The nanobody in these designs covered a largely hydrophobic surface on a Clp ATPase C-terminal domain-containing protein from Chlamydiia. Helices formed most of that surface, bordered by a short strand, loops and several charged side chains. All the structures and binding effects described here were computed, and however believable, none was measured.

Target sequence: MFSQDGVKLDFTEDALKAVAKKAIDAGTGARALRMILENSLSDLMFDIPSDETVKEVLIEKETIADGKDPVVKRDDTKKIA

Starting nanobody: QVQLQESGGGLVQAGGSLRLSCAASGRTDNLFSMGWFRQAPGTEREFVAAIFVKGSVPYYADSVKGRFTISIDKAKNTVYLQMNSLKPEDTAVYYCAALELDYYFRLTDYWGQGTQVTVSS

The two are predicted to dock like this:
Amino acid sequence: MFSQDGVKLDFTEDALKAVAKKAIDAGTGARALRMILENSLSDLMFDIPSDETVKEVLIEKETIADGKDPVVKRDDTKKIA
Amino acid sequence: QVQLQESGGGLVQAGGSLRLSCAASGRTDNLFSMGWFRQAPGTEREFVAAIFVKGSVPYYADSVKGRFTISIDKAKNTVYLQMNSLKPEDTAVYYCAALELDYYFRLTDYWGQGTQVTVSS
Repeated sequence: MFSQDGVKLDFTEDALKAVAKKAIDAGTGARALRMILENSLSDLMFDIPSDETVKEVLIEKETIADGKDPVVKRDDTKKIA
Repeated sequence: QVQLQESGGGLVQAGGSLRLSCAASGRTDNLFSMGWFRQAPGTEREFVAAIFVKGSVPYYADSVKGRFTISIDKAKNTVYLQMNSLKPEDTAVYYCAALELDYYFRLTDYWGQGTQVTVSS
């Protein structure tokens, strides 16, 4: 699959703090961080590999805390037939 | 692909200090976080402290906040846990852990072999 090379994934500092808070509050030990990220990013982990126009994805505090969609920057000129 | 090597464990009197180190080697470019967990006999492994590699943002369990400090040397891919005001209940095997988030958004855990910390009263 061509389209996923070069996709920039970034988290704001507030998003990282929200991830850490959820992991600590869950109290489930070593697996908490992984589970929090998997749950919060599940749609991205499914959709992004198949969408070759995506260039950048920014995860914000509200993405983690409230389920807000991440900010997605696209480059439709890179769609190649 | 990532190997973690802990050091710095040992025996210390209550109220004392120890500094743990964890060096990451191999393909470390996609490390999202590194940190420490601990396990005492008869208990489950519990979170102690970790740091998000980007931005060097630390986070701590409530039980160690104010006493432990985590830091990272990105050039050496090494995290440190400074443990001050140690208590007998801090006695455990301390494990370094790393979480990789790759460009396919896959999450992979890596664990060290552990280093014993014993705090005597």

Residues are numbered sequentially along each chain, without an antibody numbering scheme. Every substitution was made in the nanobody, on the best design so far, called the template.

The first design combined Phe32Trp in CDR1 with Phe105Tyr in CDR3, and it was a poorer predicted binder. In the template, Phe32 lay against the target's Phe11, Leu16 and Leu37, and Phe105 against its Leu9, Met45 and Ile48. The variant could not be placed reliably, so either the added bulk or the new hydroxyl might have disturbed these oily patches.

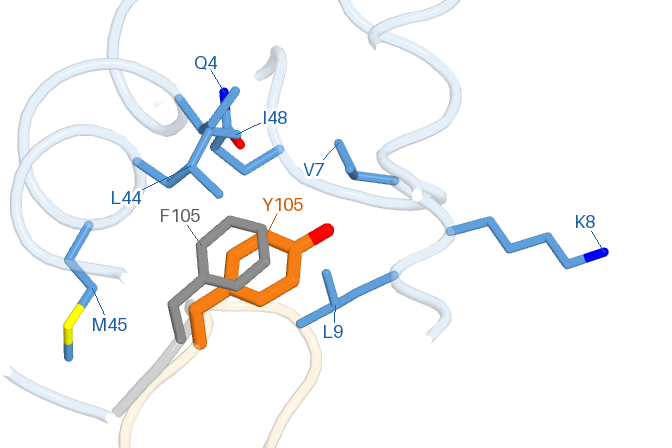
Phe105Tyr, overlaid on the template's pose near target Leu9, Met45 and Ile48, with the old side chain gray, the new one orange and target residues blue. The close-ups each come from a single predicted structure, whose polar contacts are dashed; a bond that most other predictions lack is treated as absent in the text.

Phe32Asn together with Asp109Glu underperformed in silico. Asparagine put a small polar group in place of a hydrophobic ring, while glutamate lengthened the CDR3 side chain that had formed a salt bridge with target Arg34. No trustworthy pose emerged, and the two effects could not be separated.

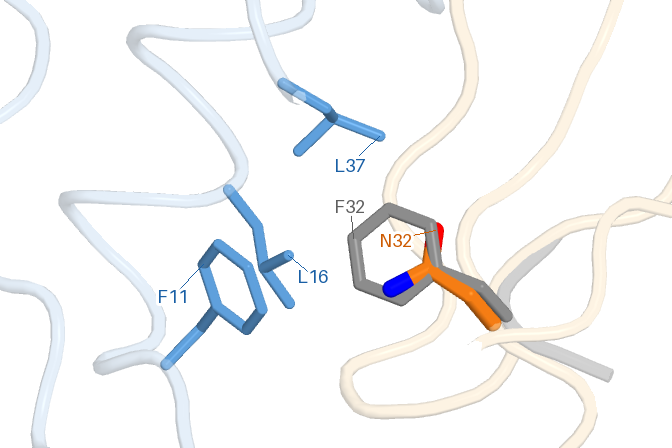
Phe32Asn beside target Phe11, Leu16 and Leu37.

For Phe32Glu with Ser33Phe, the predicted effect was negative. Ser33 in CDR1 had only grazed target Leu33. The binding geometry was uncertain, but burying a charge among the hydrophobic partners of Phe32 would be costly, and a neighboring ring might not have fitted.

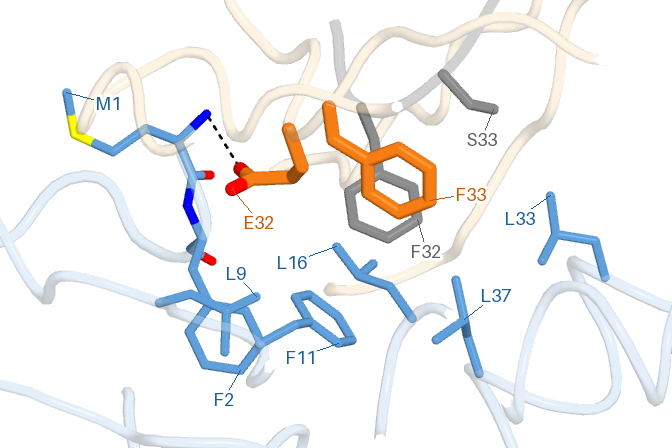
Phe32Glu and Ser33Phe near target Phe11, Leu16, Leu33 and Leu37.

A design carrying Tyr59Lys in CDR2 and Thr108Arg in CDR3 was less likely to bind, by the model. Tyr59 had rested on target Ala20, and Thr108 had brushed target Arg34. Lysine may have suited the nonpolar site badly, or the arginines may have repelled each other; without a dependable pose, both remained guesses.

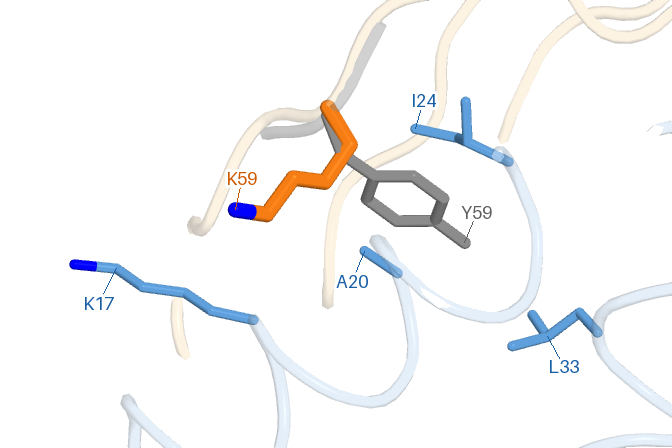
Tyr59Lys, overlaid on the template's pose near target Lys17, Ala20 and Ile24.

Gly55Phe, in CDR2, produced a better predicted binder. Glycine had made no lasting contact, whereas the ring settled against target Thr12 and Glu13, presumably covering their nonpolar parts. Elsewhere, the nanobody's Phe52 reached target Leu33, its Tyr59 reached Ile24 and its Tyr103 reached Gly6. This design became the template.

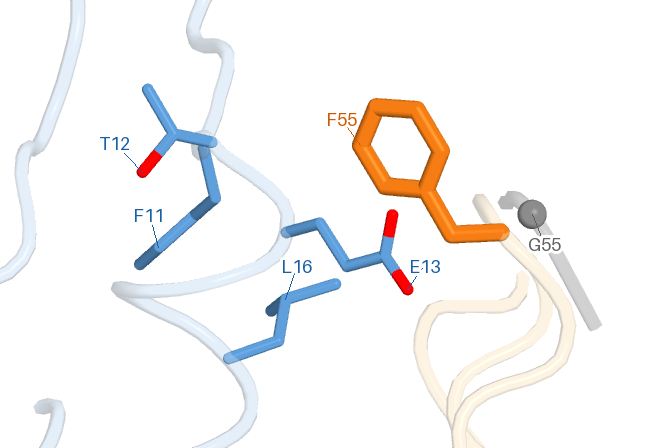
Gly55Phe alongside target Thr12, Glu13 and Leu16.

With Phe52Ile, also in CDR2, the design underperformed in silico. The ring had spanned target Leu16, Val19, Ala20 and Leu33, but isoleucine retained only Leu16. The nanobody's Phe32 picked up Leu33, and its Lys54 gained Leu16 and a hydrogen bond to the target's Phe11 backbone, while Tyr103 left Gly6. In this setting, the gains apparently did not repay the lost packing.

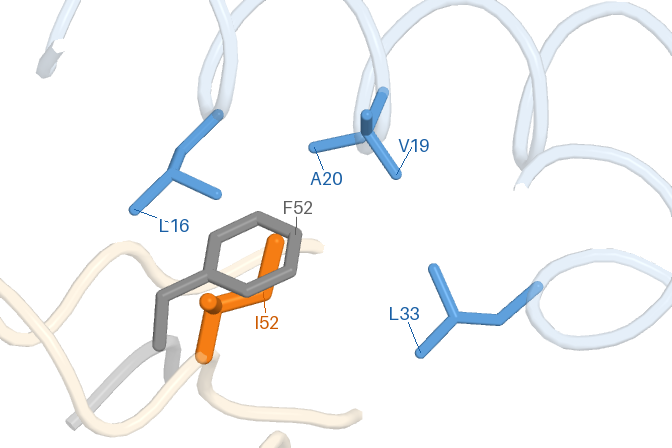
Phe52Ile facing target Leu16, Val19, Ala20 and Leu33.

Pairing Phe32Trp with Lys54Phe made a far poorer predicted binder. The latter removed the CDR2 charge that had formed a salt bridge with target Asp10, and the former enlarged a ring already in contact with the hydrophobic patch. The complex was too uncertain to show which mattered more.

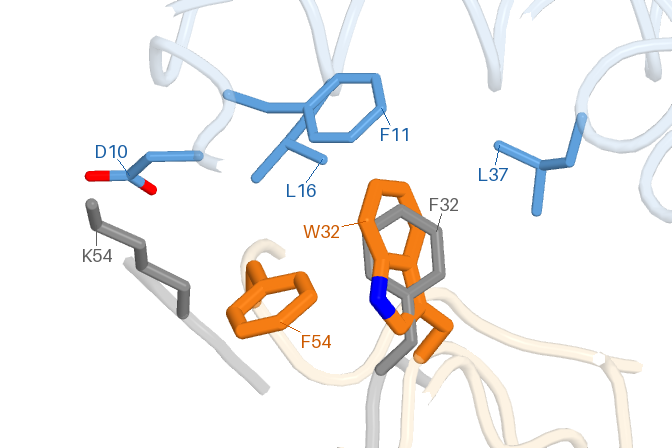
Phe32Trp and Lys54Phe near target Asp10, Phe11, Leu16 and Leu37.

Phe32Tyr alone had a negative predicted effect. Merely adding a hydroxyl left the model unable to settle on a pose. The site formed by target Phe11, Leu16 and Leu37 seemed to tolerate little extra size or polarity, a reading consistent with the earlier paired substitutions there.

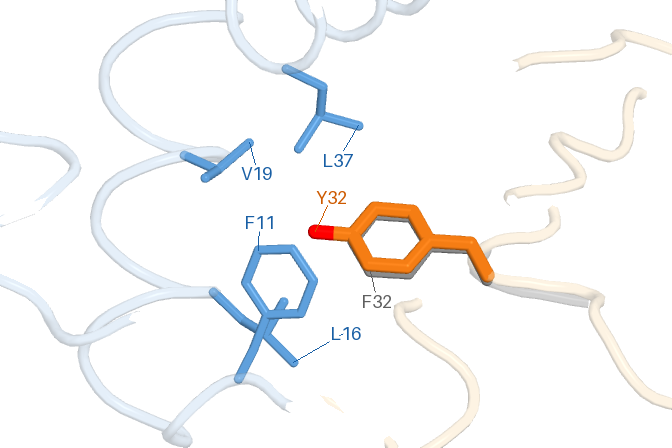
Phe32Tyr among target Phe11, Leu16, Val19 and Leu37.

Phe52Leu left predicted binding about the same, and the template was kept. Leucine held target Leu16, Val19 and Leu33, giving up Ala20. The nanobody's Phe32, Lys54 and Phe55 gained contacts, while its framework residue Phe47 lost target Ile24. Leucine branches farther from the backbone than isoleucine, which may have let it fill more of the ring's space.

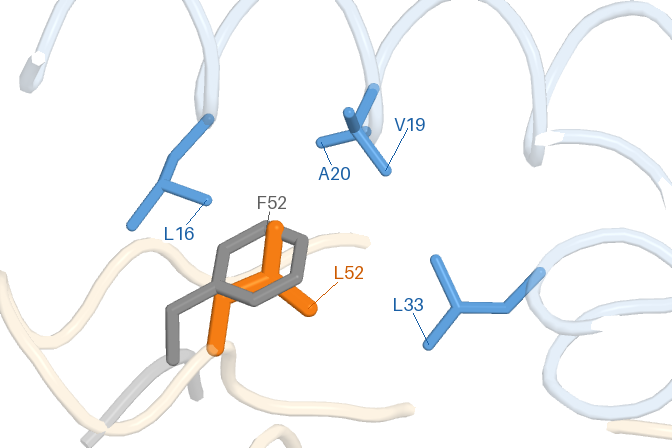
Phe52Leu facing target Leu16, Val19, Ala20 and Leu33.

The design with Val57Ile in CDR2 and Tyr103Asn in CDR3 outperformed the template in silico. Valine had touched target Glu13, and the longer isoleucine added Leu16 and Lys17. Asn103 kept tyrosine's contact with target Gly6, added Val7 and formed a backbone-to-backbone hydrogen bond with it. The nanobody's Lys54 also bonded to the target's Phe11 backbone. Either substitution could have been responsible, and both were carried forward.

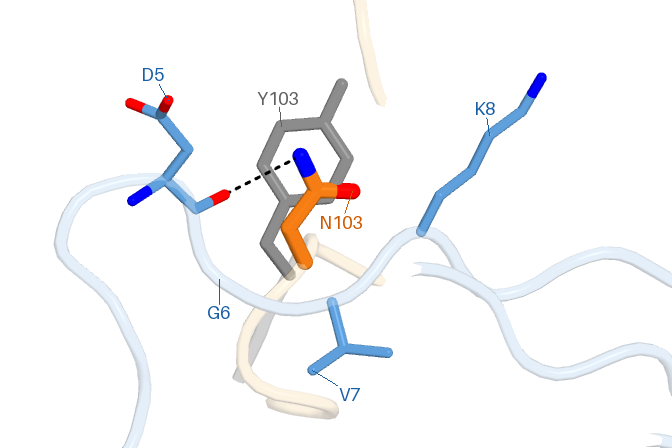
Tyr103Asn along target Asp5, Gly6, Val7 and Lys8.

The predicted effect of Phe105Leu was roughly neutral. In the current template, the ring touched target Phe2, Val7, Leu9, Leu44, Met45 and Ile48. Leucine lost Val7 and Ile48, and the nanobody's Asn103 no longer packed against Val7. The remaining hydrophobic contact appeared sufficient, though the template stayed unchanged.

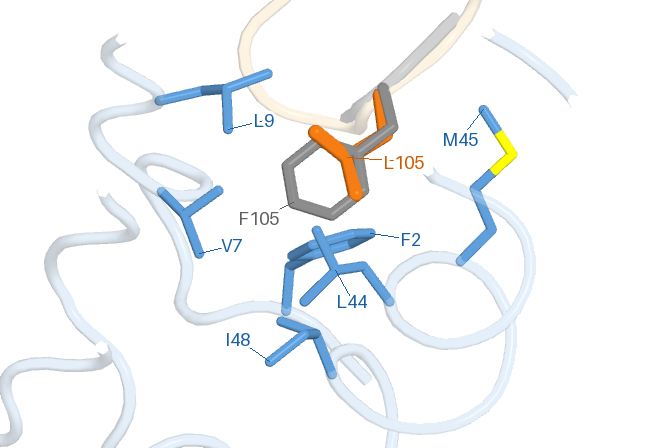
Phe105Leu amid target Phe2, Val7, Leu9, Leu44, Met45 and Ile48.

Combining Phe52Ile with Tyr59Leu gave a design more likely to bind, by the model. Ile52 again touched only target Leu16, but Leu59 kept tyrosine's partners, Ala20 and Ile24, and took over Leu33. The nanobody's Lys54 gained Leu16, although Phe47, Phe55 and Ile57 lost contact with target Ile24, Thr12 and Glu13, respectively. Since Phe52Ile alone had been unfavorable on an earlier template, Leu59 plausibly compensated by covering some of the vacated surface. The pair entered the template.

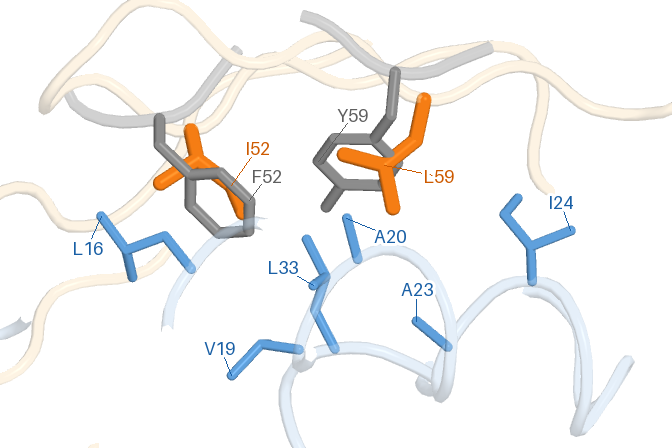
Phe52Ile and Tyr59Leu against target Leu16, Ala20, Ile24 and Leu33.

Ile52Phe with Leu107Glu, in CDR3, underperformed by a wide margin in silico. Phe52 recovered its former contacts. Leu107 had packed against target Arg34, Leu37 and Glu38 and made a backbone hydrogen bond to Arg34. Glutamate gained a salt bridge to Arg34, but lost that bond and the Leu37 contact, and brought its negative charge close to Glu38. That exchange was the likelier cause, although it was not tested alone.

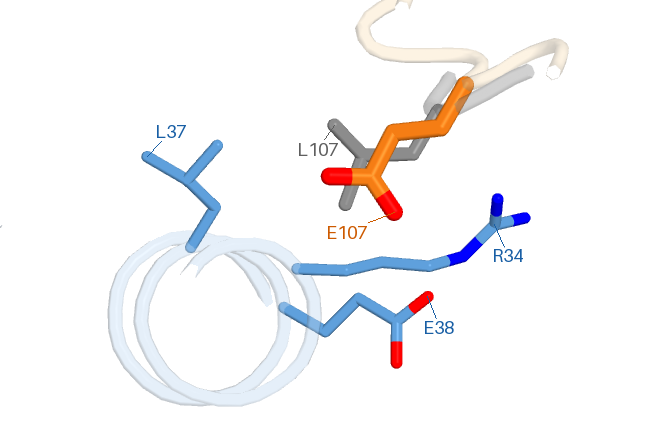
Leu107Glu beside target Arg34, Leu37 and Glu38.

Leu59Ala was a poorer predicted binder. Alanine still touched target Ile24 but fell short of Ala20 and Leu33, suggesting that this position needed enough hydrophobic reach to span the site.

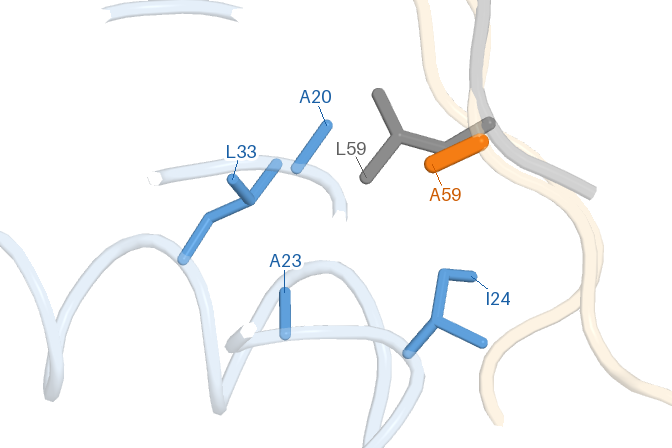
Leu59Ala near target Ala20, Ile24 and Leu33.

Reverting two positions with Phe55Gly and Leu59Tyr had a negative predicted effect. Glycine gave up the ring's packing on target Glu13 and scarcely met Leu16. Tyrosine kept target Ala20 and Ile24 but traded Leu33 for Ala23, while the nanobody's Ile52 gained Ala20. Both losses fitted the earlier results, though their shares were unknown.

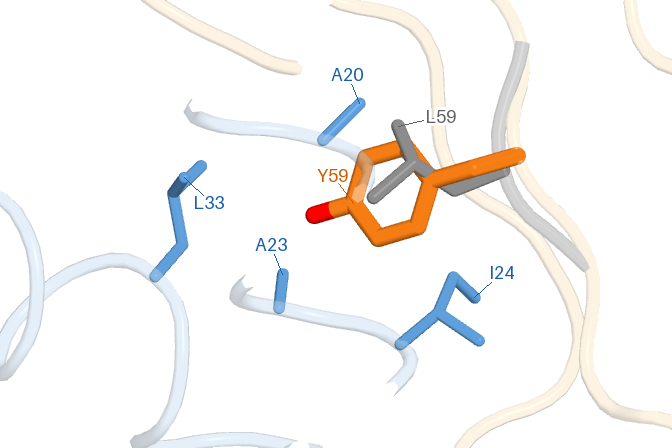
Leu59Tyr near target Ala20, Ala23, Ile24 and Leu33.

Ser56Ala in CDR2 made essentially no difference in silico and was not kept. Neither side chain made steady contact with the target, and the nanobody's Leu59 slipped from target Ile24 without evident cost.

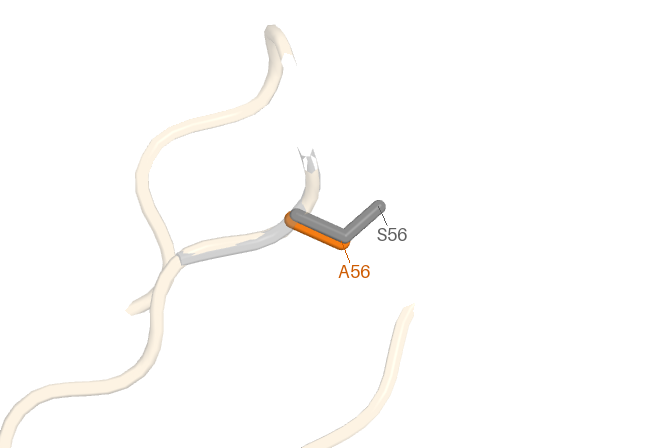
Ser56Ala, with no target residue close enough to be drawn.

With Phe55Val and Leu101Pro, the nanobody was less likely to bind, by the model. Valine kept the ring's partners, target Glu13 and Leu16. In CDR3, Leu101 had touched target Leu9, Phe11 and Leu41, whereas proline held only Leu9 and may also have constrained the loop. The nanobody's Ile57 lost Leu16 and its Ile52 gained Ala20. The contacts pointed toward proline, without excluding a cost from valine.

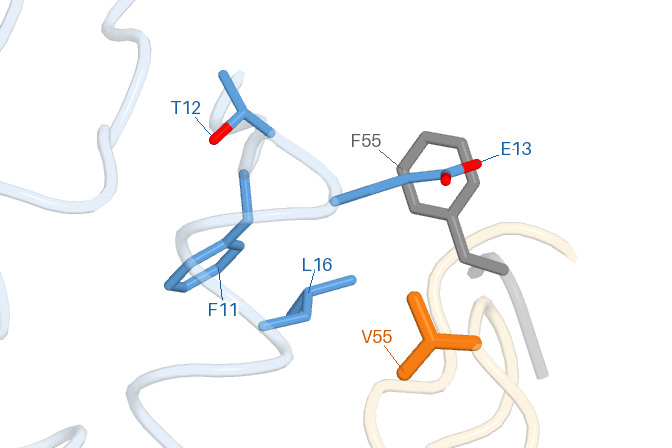
Phe55Val alongside target Thr12, Glu13 and Leu16.

The best design overall therefore carried Phe52Ile, Gly55Phe, Val57Ile, Tyr59Leu and Tyr103Asn. It was a far better predicted binder than the starting nanobody, with a moderately confident modelled interface.

Final nanobody: QVQLQESGGGLVQAGGSLRLSCAASGRTDNLFSMGWFRQAPGTEREFVAAIIVKFSIPLYADSVKGRFTISIDKAKNTVYLQMNSLKPEDTAVYYCAALELDNYFRLTDYWGQGTQVTVSS

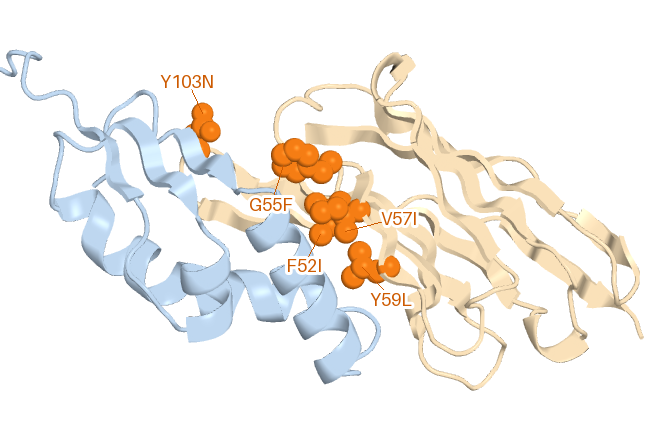
The whole final complex, with the target pale blue, the nanobody pale orange and the side chains that differ from the start as orange spheres.

Taken together, the predictions favored broad, well-fitted hydrophobic coverage of this target. They preferred phenylalanine at nanobody position 32, a side chain able to pack at 55, and phenylalanine or leucine at 105. Positions 52 and 59 seemed to share the job of covering target Leu16, Ala20, Ile24 and Leu33, with isoleucine at 52 succeeding alongside leucine at 59. Ile57 and Asn103 were favored as a pair. On less direct evidence, the predictions supported keeping the nanobody's Leu101 and Leu107, along with the salt bridges from its Lys54 to target Asp10 and its Asp109 to target Arg34. They argued against larger or more polar residues at 32, against alanine at 59, and probably against proline at 101 or an acidic side chain beside target Glu38.